Replacements in a minibinder against a BLUF domain-containing protein

The starting design was an 83-residue minibinder modelled against a BLUF domain-containing protein. None of the binders described here was made or tested, and all structures and binding outcomes are predictions.

Target: MVIRLIYVSSATRRLDEDELVFLLNQARSRNERQQVTGLLLHAGGNFIQVLEGSEEDVEAIYHSIQKDERNKGHIVIEKGPISERAFPHWTMGFEDLTPDRKAKVKGYSEFLNREMKPDEILNNADYLVSILYEFKKNI

Starting binder: SELSIFELIFVLFIVADAIAKKRAGEMKEDTITAKIPTPDGILPVEINLRKKSADFFKLTITYEDKDGKKREQEAVILVFFFN

Modelled complex:
């Protein structure tokens, strides 16, 4: 069973380009044995990461990342089975949303009025995912 | 004036789609025009995507803030493939 895990975290300090290249090389070395694919975005002291693979392998990598001193404050935004192959076929659409997720999207304009702190992201994870799915359909 | 983590998640989706299209040979452009939600409404952004290696991309996000001032924010995308 292939799952997707999306999470955010904060960098413990600002990373320069050499440190990011080093992080990439370490991640490649760790993940090659575990059949995990994904993306990591780094900007403004934040990390956003997508991991795809078996639940066992994705969780092992996520736990390893949680111990990495270069990041902290990890918040899971999405975790669940995916029916399509992993990257680069990122095709999840709003047709895949459950009715309860559609209902949560109604109030996203108030949600958008704020910068999100880590605890606020955690408390609103399902809502944030619903907004992301709606806007992915429209881009 | 920097984009928040919320806006950057939308940038991630946009760039992930662009990288997938480029790898499939379906997109040659390095500049992506998109619209993302913000507290002040829909924000037009321009994303310049620069390939540094097979799995390392740099991007510059250009937009106008709520005061009409042009802003740029840099980000890095790392892609992990295992076959």
């Amino acid at each position: 069973m292939v799952i997707r895990l999306i999470y955010v975290s904060s960098a413990t300090r600002r990373l320069d380009e050499d440190e990011l290249v080093f992080l990439l090389n370490q991640a490649r070395s760790r993940n090659e044995r575990q059949q995990v694919t994904g993306l990591l975005l780094h900007a403004g002291g934040n990390f956003i990461q997508v991991l795809e693979g078996s639940e066992e392998d994705v969780e092992a990598i996520y736990h390893s990342i949680q111990k990495d001193e270069r990041n902290k404050g990890h918040i899971v935004i999405e975790k669940g089975p995916i029916s399509e192959r992993a990257f680069p076929h990122w095709t999840m659409g709003f047709e895949d949303l459950t009715p309860d997720r559609k209902a949560k999207v109604k109030g996203y304009s108030e949600f958008l009025n704020r910068e999100m702190k880590p605890d606020e992201i955690l408390n609103n994870a399902d809502y944030l995912v619903s907004i992301l799915y709606e806007f992915k359909k429209n881009i | 004036s920097e984009l928040s983590i919320f806006e950057l998640i939308f940038v991630l989706f946009i760039v992930a789609d662009a990288i997938a299209k480029k790898r499939a040979g379906e997109m040659k452009e390095d500049t992506i025009t998109a619209k993302i939600p913000t507290p002040d409404g829909i924000l037009p952004v321009e994303i310049n995507l620069r390939k540094k290696s097979a799995d390392f991309f740099k991007l510059t996000i250009t937009y106008e803030d709520k005061d009409g001032k042009k802003r740029e924010q840099e980000a890095v995308i790392l892609v992990f493939f295992f076959n």

Binder helix 1 laid I5, F6, L8, I9, F10, L12 and F13 against a mostly hydrophobic surface that included target strand residues L39, L41 and I48 and helix residues L128 and L132. Binder strand 4 paired with a target strand, with V76, L78 and F80 forming backbone hydrogen bonds to target H42, L40 and G38, respectively. Binder D55 and K58 formed salt bridges with target R28 and E17. Each mutant was made from the running best, initially this design, and all replacements were in the binder.

(1) Relative to the running best, I5->L, F13->L and V76->T weakened the predicted association with the target. Binder I5 had contacted target V8, N46 and I48, F13 had met target I6, W90 and L132, and V76 had rested on target L20. The mutant could not be placed reliably. Loss of the aromatic ring may have mattered, but no replacement could be singled out.

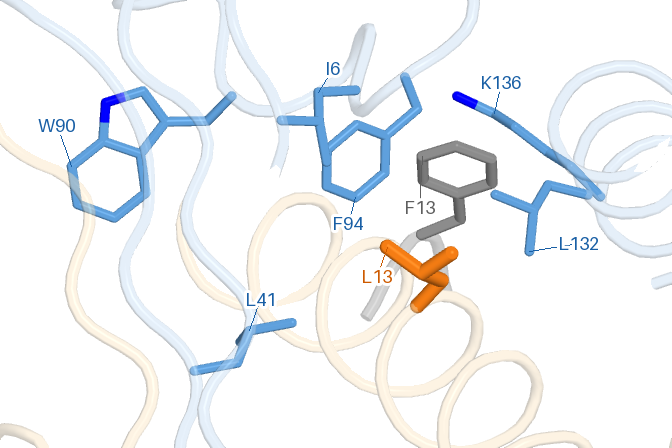
F13->L is shown near target I6, W90 and L132, with the old side chain gray, the new one orange and target residues blue. Dashes in these pictures mark polar contacts in a single prediction; a bond that most other predictions lack is treated as absent in the text.

(2) Predicted binding after F13->D and L78->P deteriorated sharply, and no dependable pose emerged. Aspartate brought a charge to a position that had faced hydrophobic side chains. Proline lacks an amide hydrogen and probably disturbed the strand pairing between binder L78 and target L40. Either change could have accounted for the loss.

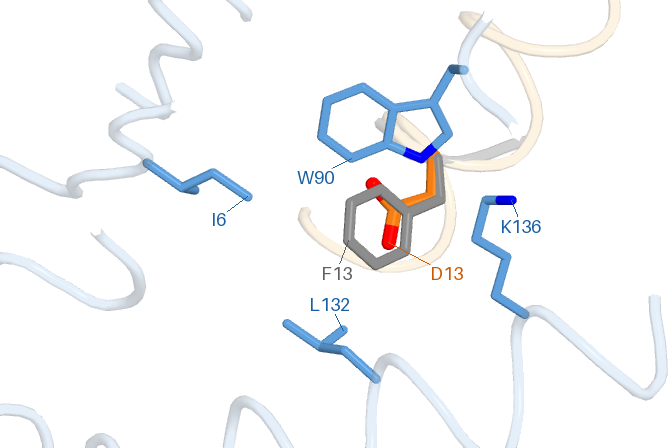
F13->D is overlaid on the earlier pose, with target I6, W90, L132 and K136.

(3) Modelled engagement of the target by the I5->H, V76->Q mutant waned greatly. Both replacements put polar groups where aliphatic side chains had met target V8, I48 and L20. Burying such groups is plausibly costly, although the mutant's placement was too uncertain to confirm this.

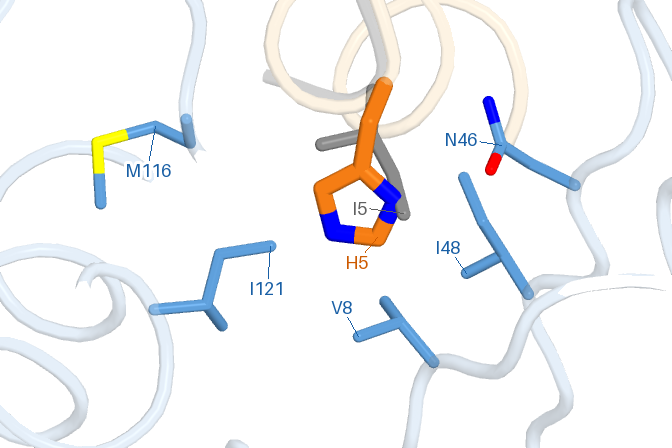
I5->H is overlaid on the earlier pose, with target V8, N46 and I48.

(4) Together, F13->W, A75->V and F82->L weakened the computed association. Binder A75, in strand 4, had sat against target A43, and loop residue F82 against target E32, Q35, V36 and T37. Crowding by the larger side chains or loss of the F82 ring may have contributed, but there was no trustworthy pose to distinguish these possibilities.

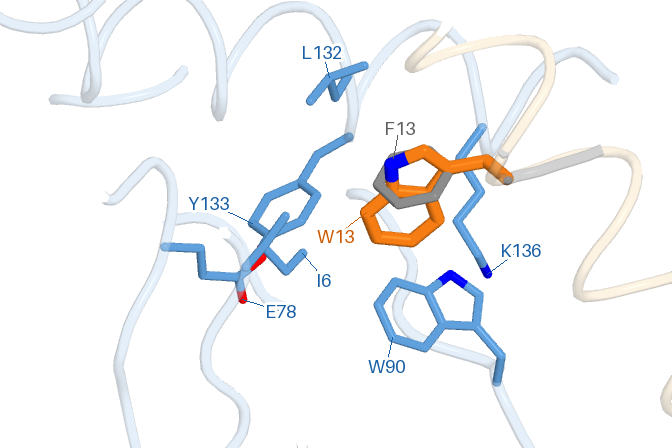
F13->W is superimposed on the earlier pose, near target I6, W90 and L132.

(5) Predicted binding after F13->W alone remained comparable. In a shifted pose, the tryptophan kept target W90 and L132 and exchanged target I6 for F94 and F135. This helix position thus accepted a larger aromatic ring, suggesting that the loss in mutant 4 involved its other replacements. The starting design remained the running best.

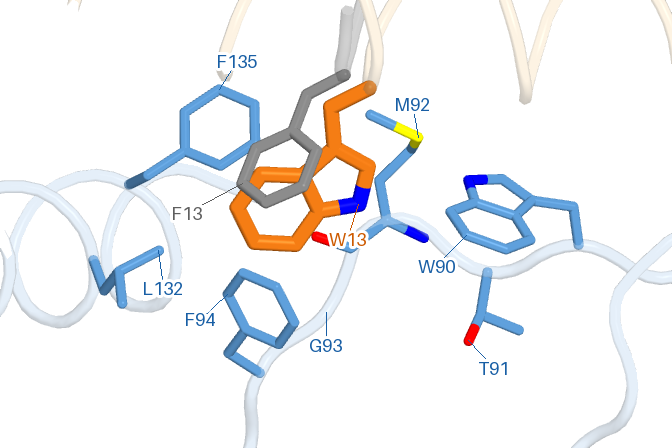
F13->W is shown with target W90, F94, L132 and F135.

(6) Modelled engagement by the T38->G mutant intensified. The threonine, in a binder loop, had only grazed target L112, and the glycine made no persistent contact, so direct contacts did not explain the gain. The pose shifted, perhaps because glycine allowed the loop a different conformation. T38->G was carried forward.

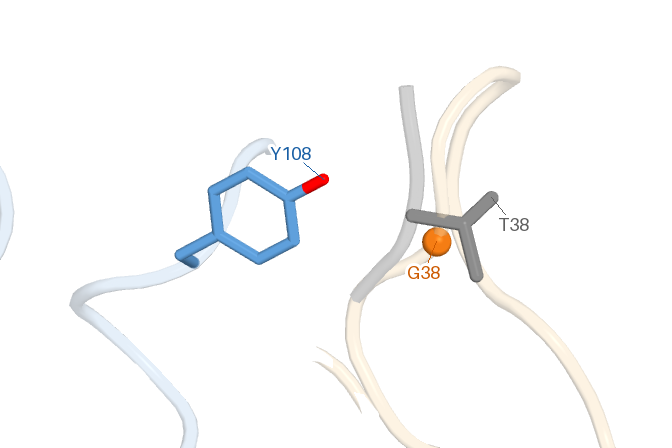
T38->G is shown near target Y108, with the old binder overlaid on the new pose.

(7) Relative to the new running best, E2->L and I5->W did not appreciably alter the predicted association and were not kept. Binder loop position 2 made little contact in either form. The tryptophan retained target V8, left N46 and reached target I77, I121 and L128, while binder I9 lost its contact with target I77. These gains and losses may have cancelled.

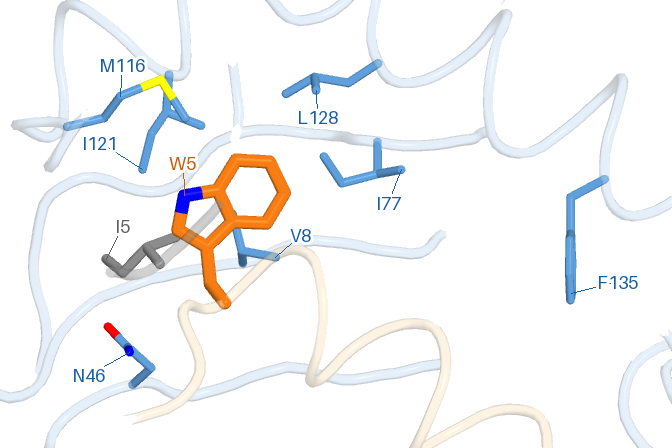
I5->W is shown with target V8, N46, I77, I121 and L128.

(8) Computed binding after F6->Y deteriorated. In the running best, binder F6 lay against target Y108, whereas the tyrosine found no stable partner. The pose shifted, separating binder L12 from target I48 and binder F13 from target W90. The added hydroxyl was probably ill suited to this hydrophobic face of the helix.

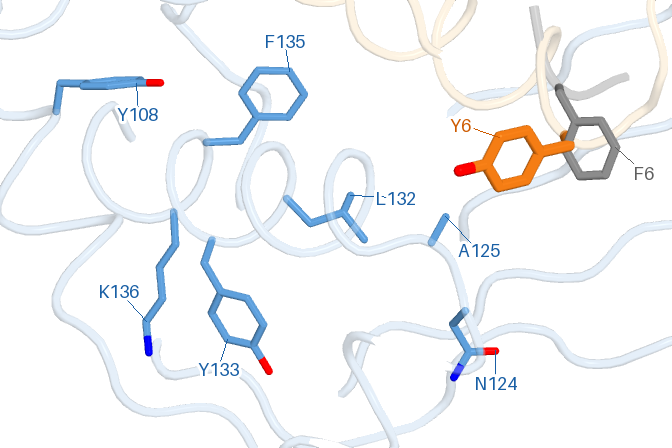
F6->Y is shown with target Y108, L132 and F135.

(9) Predicted engagement by the F6->I, D55->G, Q73->D mutant waned markedly. The binder adopted a different pose, with the isoleucine against target N124 and L128 instead of Y108. Glycine removed the loop's salt bridge to target R28, while binder position 73 made only glancing contact before and after. The lost ring and salt bridge were both plausible causes.

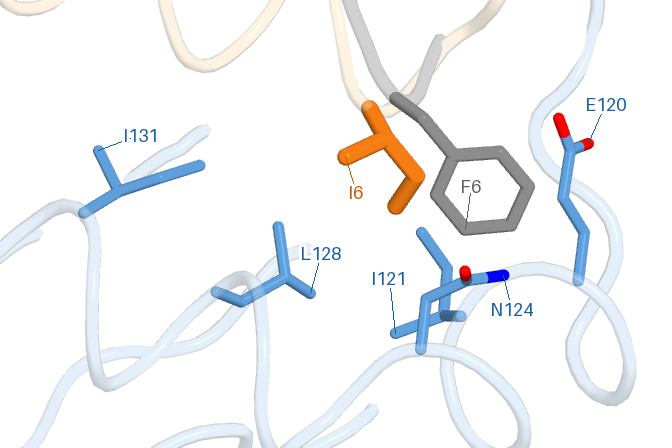
F6->I is shown near target N124 and L128, with the old binder overlaid on the new pose.

(10) L12->M and I77->L strengthened the predicted association, and both were carried forward. From helix 1, the methionine kept target L39, L41, I48 and V50 but gave up F87. From strand 4, the leucine met target L39 and L41, as isoleucine had. Binder L8 gained target L41, binder F13 gained target V50, and the backbone of binder G41 formed a hydrogen bond to target S109. The reshaped pair may have fitted their shared hydrophobic patch better, although their contributions were not separated.

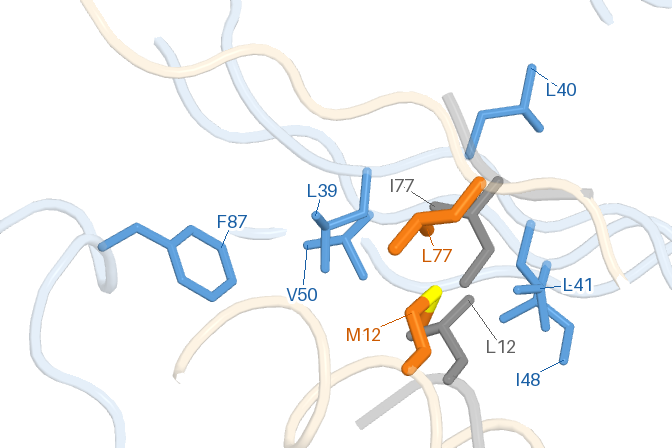
L12->M and I77->L are shown with target L39, L41, I48 and V50.

(11) Modelled binding after K58->Y remained comparable, and lysine was retained. The salt bridge from this strand 3 position to target E17 gave way to a hydrogen bond and packing against the same glutamate. Binder K52 formed a new salt bridge to that residue, which may have compensated.

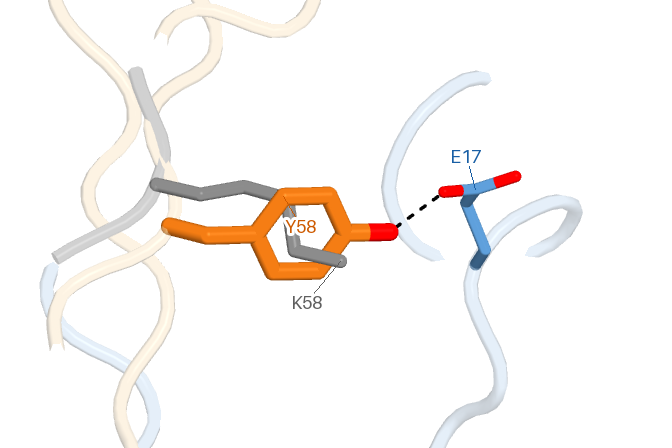
K58->Y is shown with target E17.

(12) Computed engagement by the A16->I, L59->A, F80->L mutant fell steeply. Binder A16 had fitted against target L39 and F87, but the bulkier isoleucine only brushed the target in a shifted pose. Leucine at binder position 80 preserved the backbone bond to target G38 but lost target A27, R28 and T37. Binder L59 had scarcely reached the target, so any effect of shortening it may have arisen within the binder's own fold. The three effects could not be disentangled.

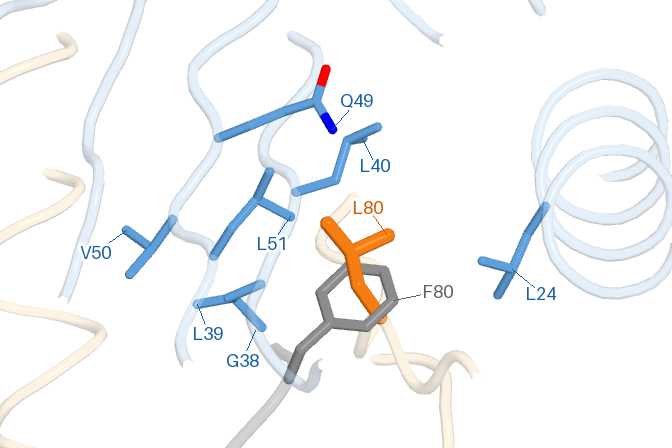
F80->L is shown near target G38, L39 and L40, with the old binder overlaid on the new pose.

(13) L8->F, F10->V and L78->E greatly weakened the predicted association, leaving no reliable pose. Binder L8 had contacted target L41 and A43, F10 had spanned target Y108, I131, L132 and F135, and L78 had covered target L24. Enlarging the first side chain, shrinking the second and charging the third could each have disrupted hydrophobic packing.

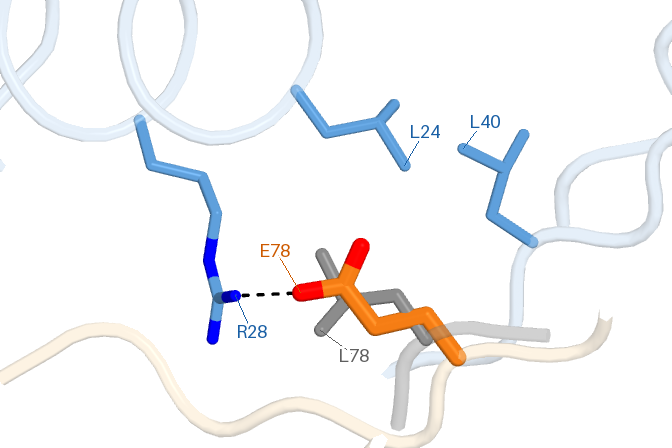
L78->E is shown with target L24, R28 and L40.

(14) Predicted binding after D17->E, K21->E and F82->Y stayed about the same, and none was kept. Binder D17, in helix 1, had contacted target W90 and T91, and the longer glutamate formed hydrogen bonds to the backbone of target H89 and W90. Binder position 21 made little contact in either form. The tyrosine only skimmed target T37, where phenylalanine had pressed against T37 and R85, possibly offsetting the new bonds.

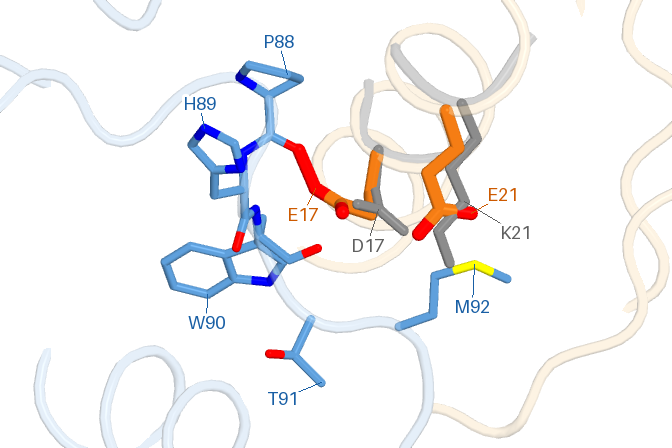
D17->E and K21->E are shown with target H89, W90 and T91.

(15) Modelled engagement by the I9->L, D17->E, F56->M mutant intensified, and all three replacements were carried forward. In helix 1, the leucine kept target I48 but lost L132, and the glutamate kept target T91 but lost W90. In strand 3, methionine met target V21 and L24, as phenylalanine had. Elsewhere, binder K52 took over the salt bridge to target E17 from binder K58, and binder D55 and F80 gained packing against target R28 and V36, respectively. Contacts at the replaced positions did not explain the gain, which may have reflected small adjustments across the interface.

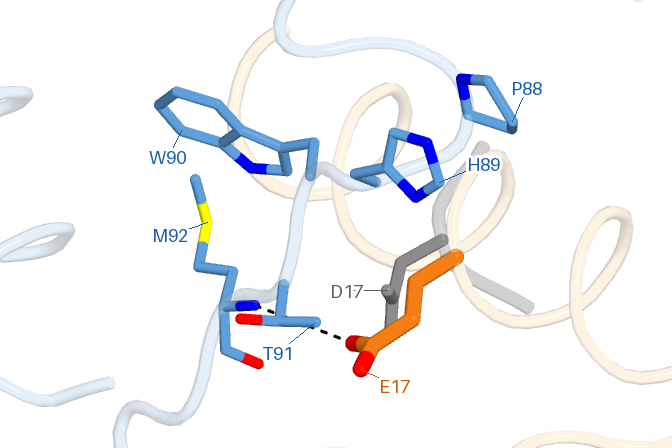
D17->E is shown with target P88, H89, W90, T91 and M92.

(16) Relative to this running best, I36->L and L77->V severely weakened the computed association. Binder position 36, in strand 1, had only grazed target F94 and now made no lasting contact. The valine held target L41 but lost L39, and in the shifted pose binder L8 and F13 lost target I48 and V50, respectively. Valine may have been too short for a site that isoleucine and leucine had both filled, although an effect of I36->L could not be excluded.

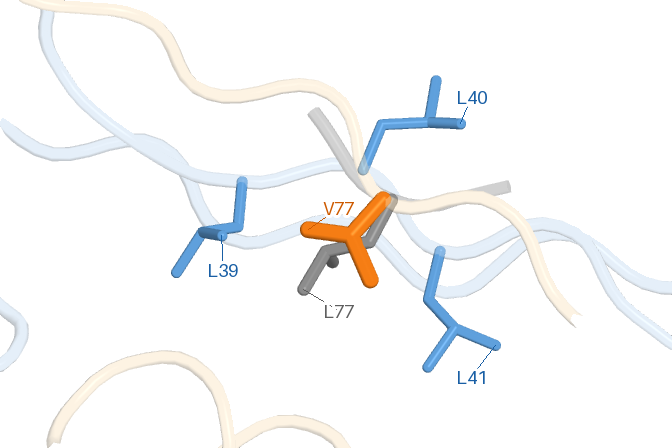
L77->V is shown with target L39, L40 and L41.

(17) Predicted binding after F10->W and F13->I deteriorated sharply, and the mutant could not be positioned with confidence. Binder F10 had contacted target M92 and L132, and F13 had sat among target V50, F87, W90 and M92. Every mutant lacking an aromatic ring at position 13 had fared worse, which implicated the isoleucine, but the bulkier tryptophan at position 10 may also have interfered.

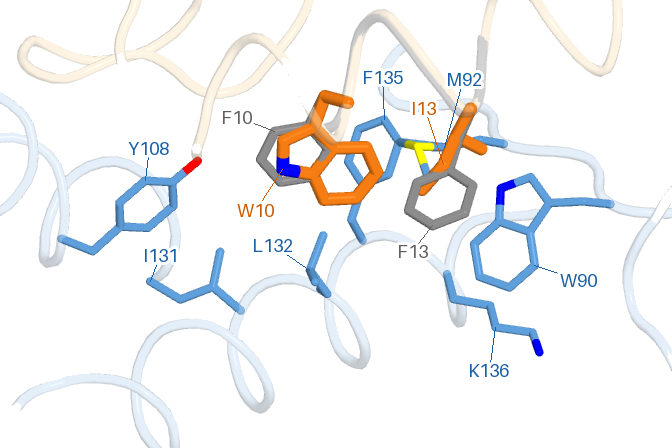
F13->I and F10->W are overlaid on the earlier pose, with target W90, M92, Y108 and L132.

The best design overall was mutant 15, which carried I9->L, L12->M, D17->E, T38->G, F56->M and I77->L. Its predicted binding was far better than that of the starting design, and its interface was modelled with confidence.

Final binder: SELSIFELLFVMFIVAEAIAKKRAGEMKEDTITAKIPGPDGILPVEINLRKKSADMFKLTITYEDKDGKKREQEAVLLVFFFN

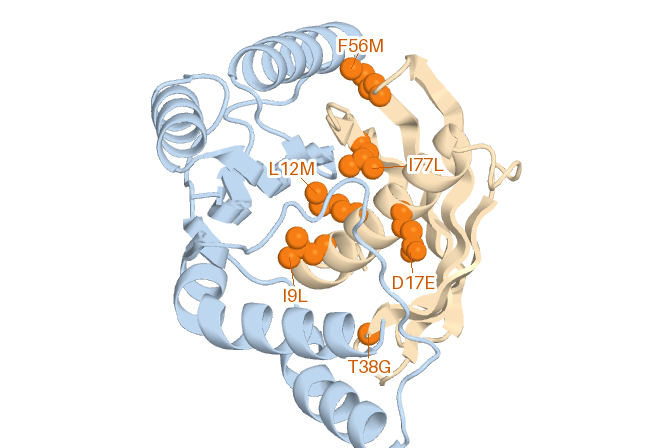
The whole final complex is shown with the target pale blue, the binder pale orange and the side chains that differ from the start as orange spheres.

The predictions favored a binder that presented a hydrophobic helix beside a paired strand. On the helix, they favored phenylalanine at position 6, against target Y108, L128 and L132, and an aromatic ring at position 13, near target W90, where tryptophan was also tolerated. Position 5 accepted isoleucine or tryptophan. Over target L39 and L41, the preferred binder pair was M12 and L77. The strand was held by binder V76, L78 and F80, which combined hydrophobic packing with backbone bonds to target H42, L40 and G38. Around this core, the best design had glycine at loop position 38, the jointly introduced L9, E17 and M56, and salt bridges from binder D55 and K52 to target R28 and E17.

The predictions disfavored tyrosine at binder position 6. On the less certain evidence of combined replacements, they also argued against polar or charged side chains at positions 5, 13, 76 and 78, proline in the paired strand, smaller side chains at positions 10, 13, 77 and 80, added bulk at positions 8, 16 and 75, and removal of the aspartate facing target R28.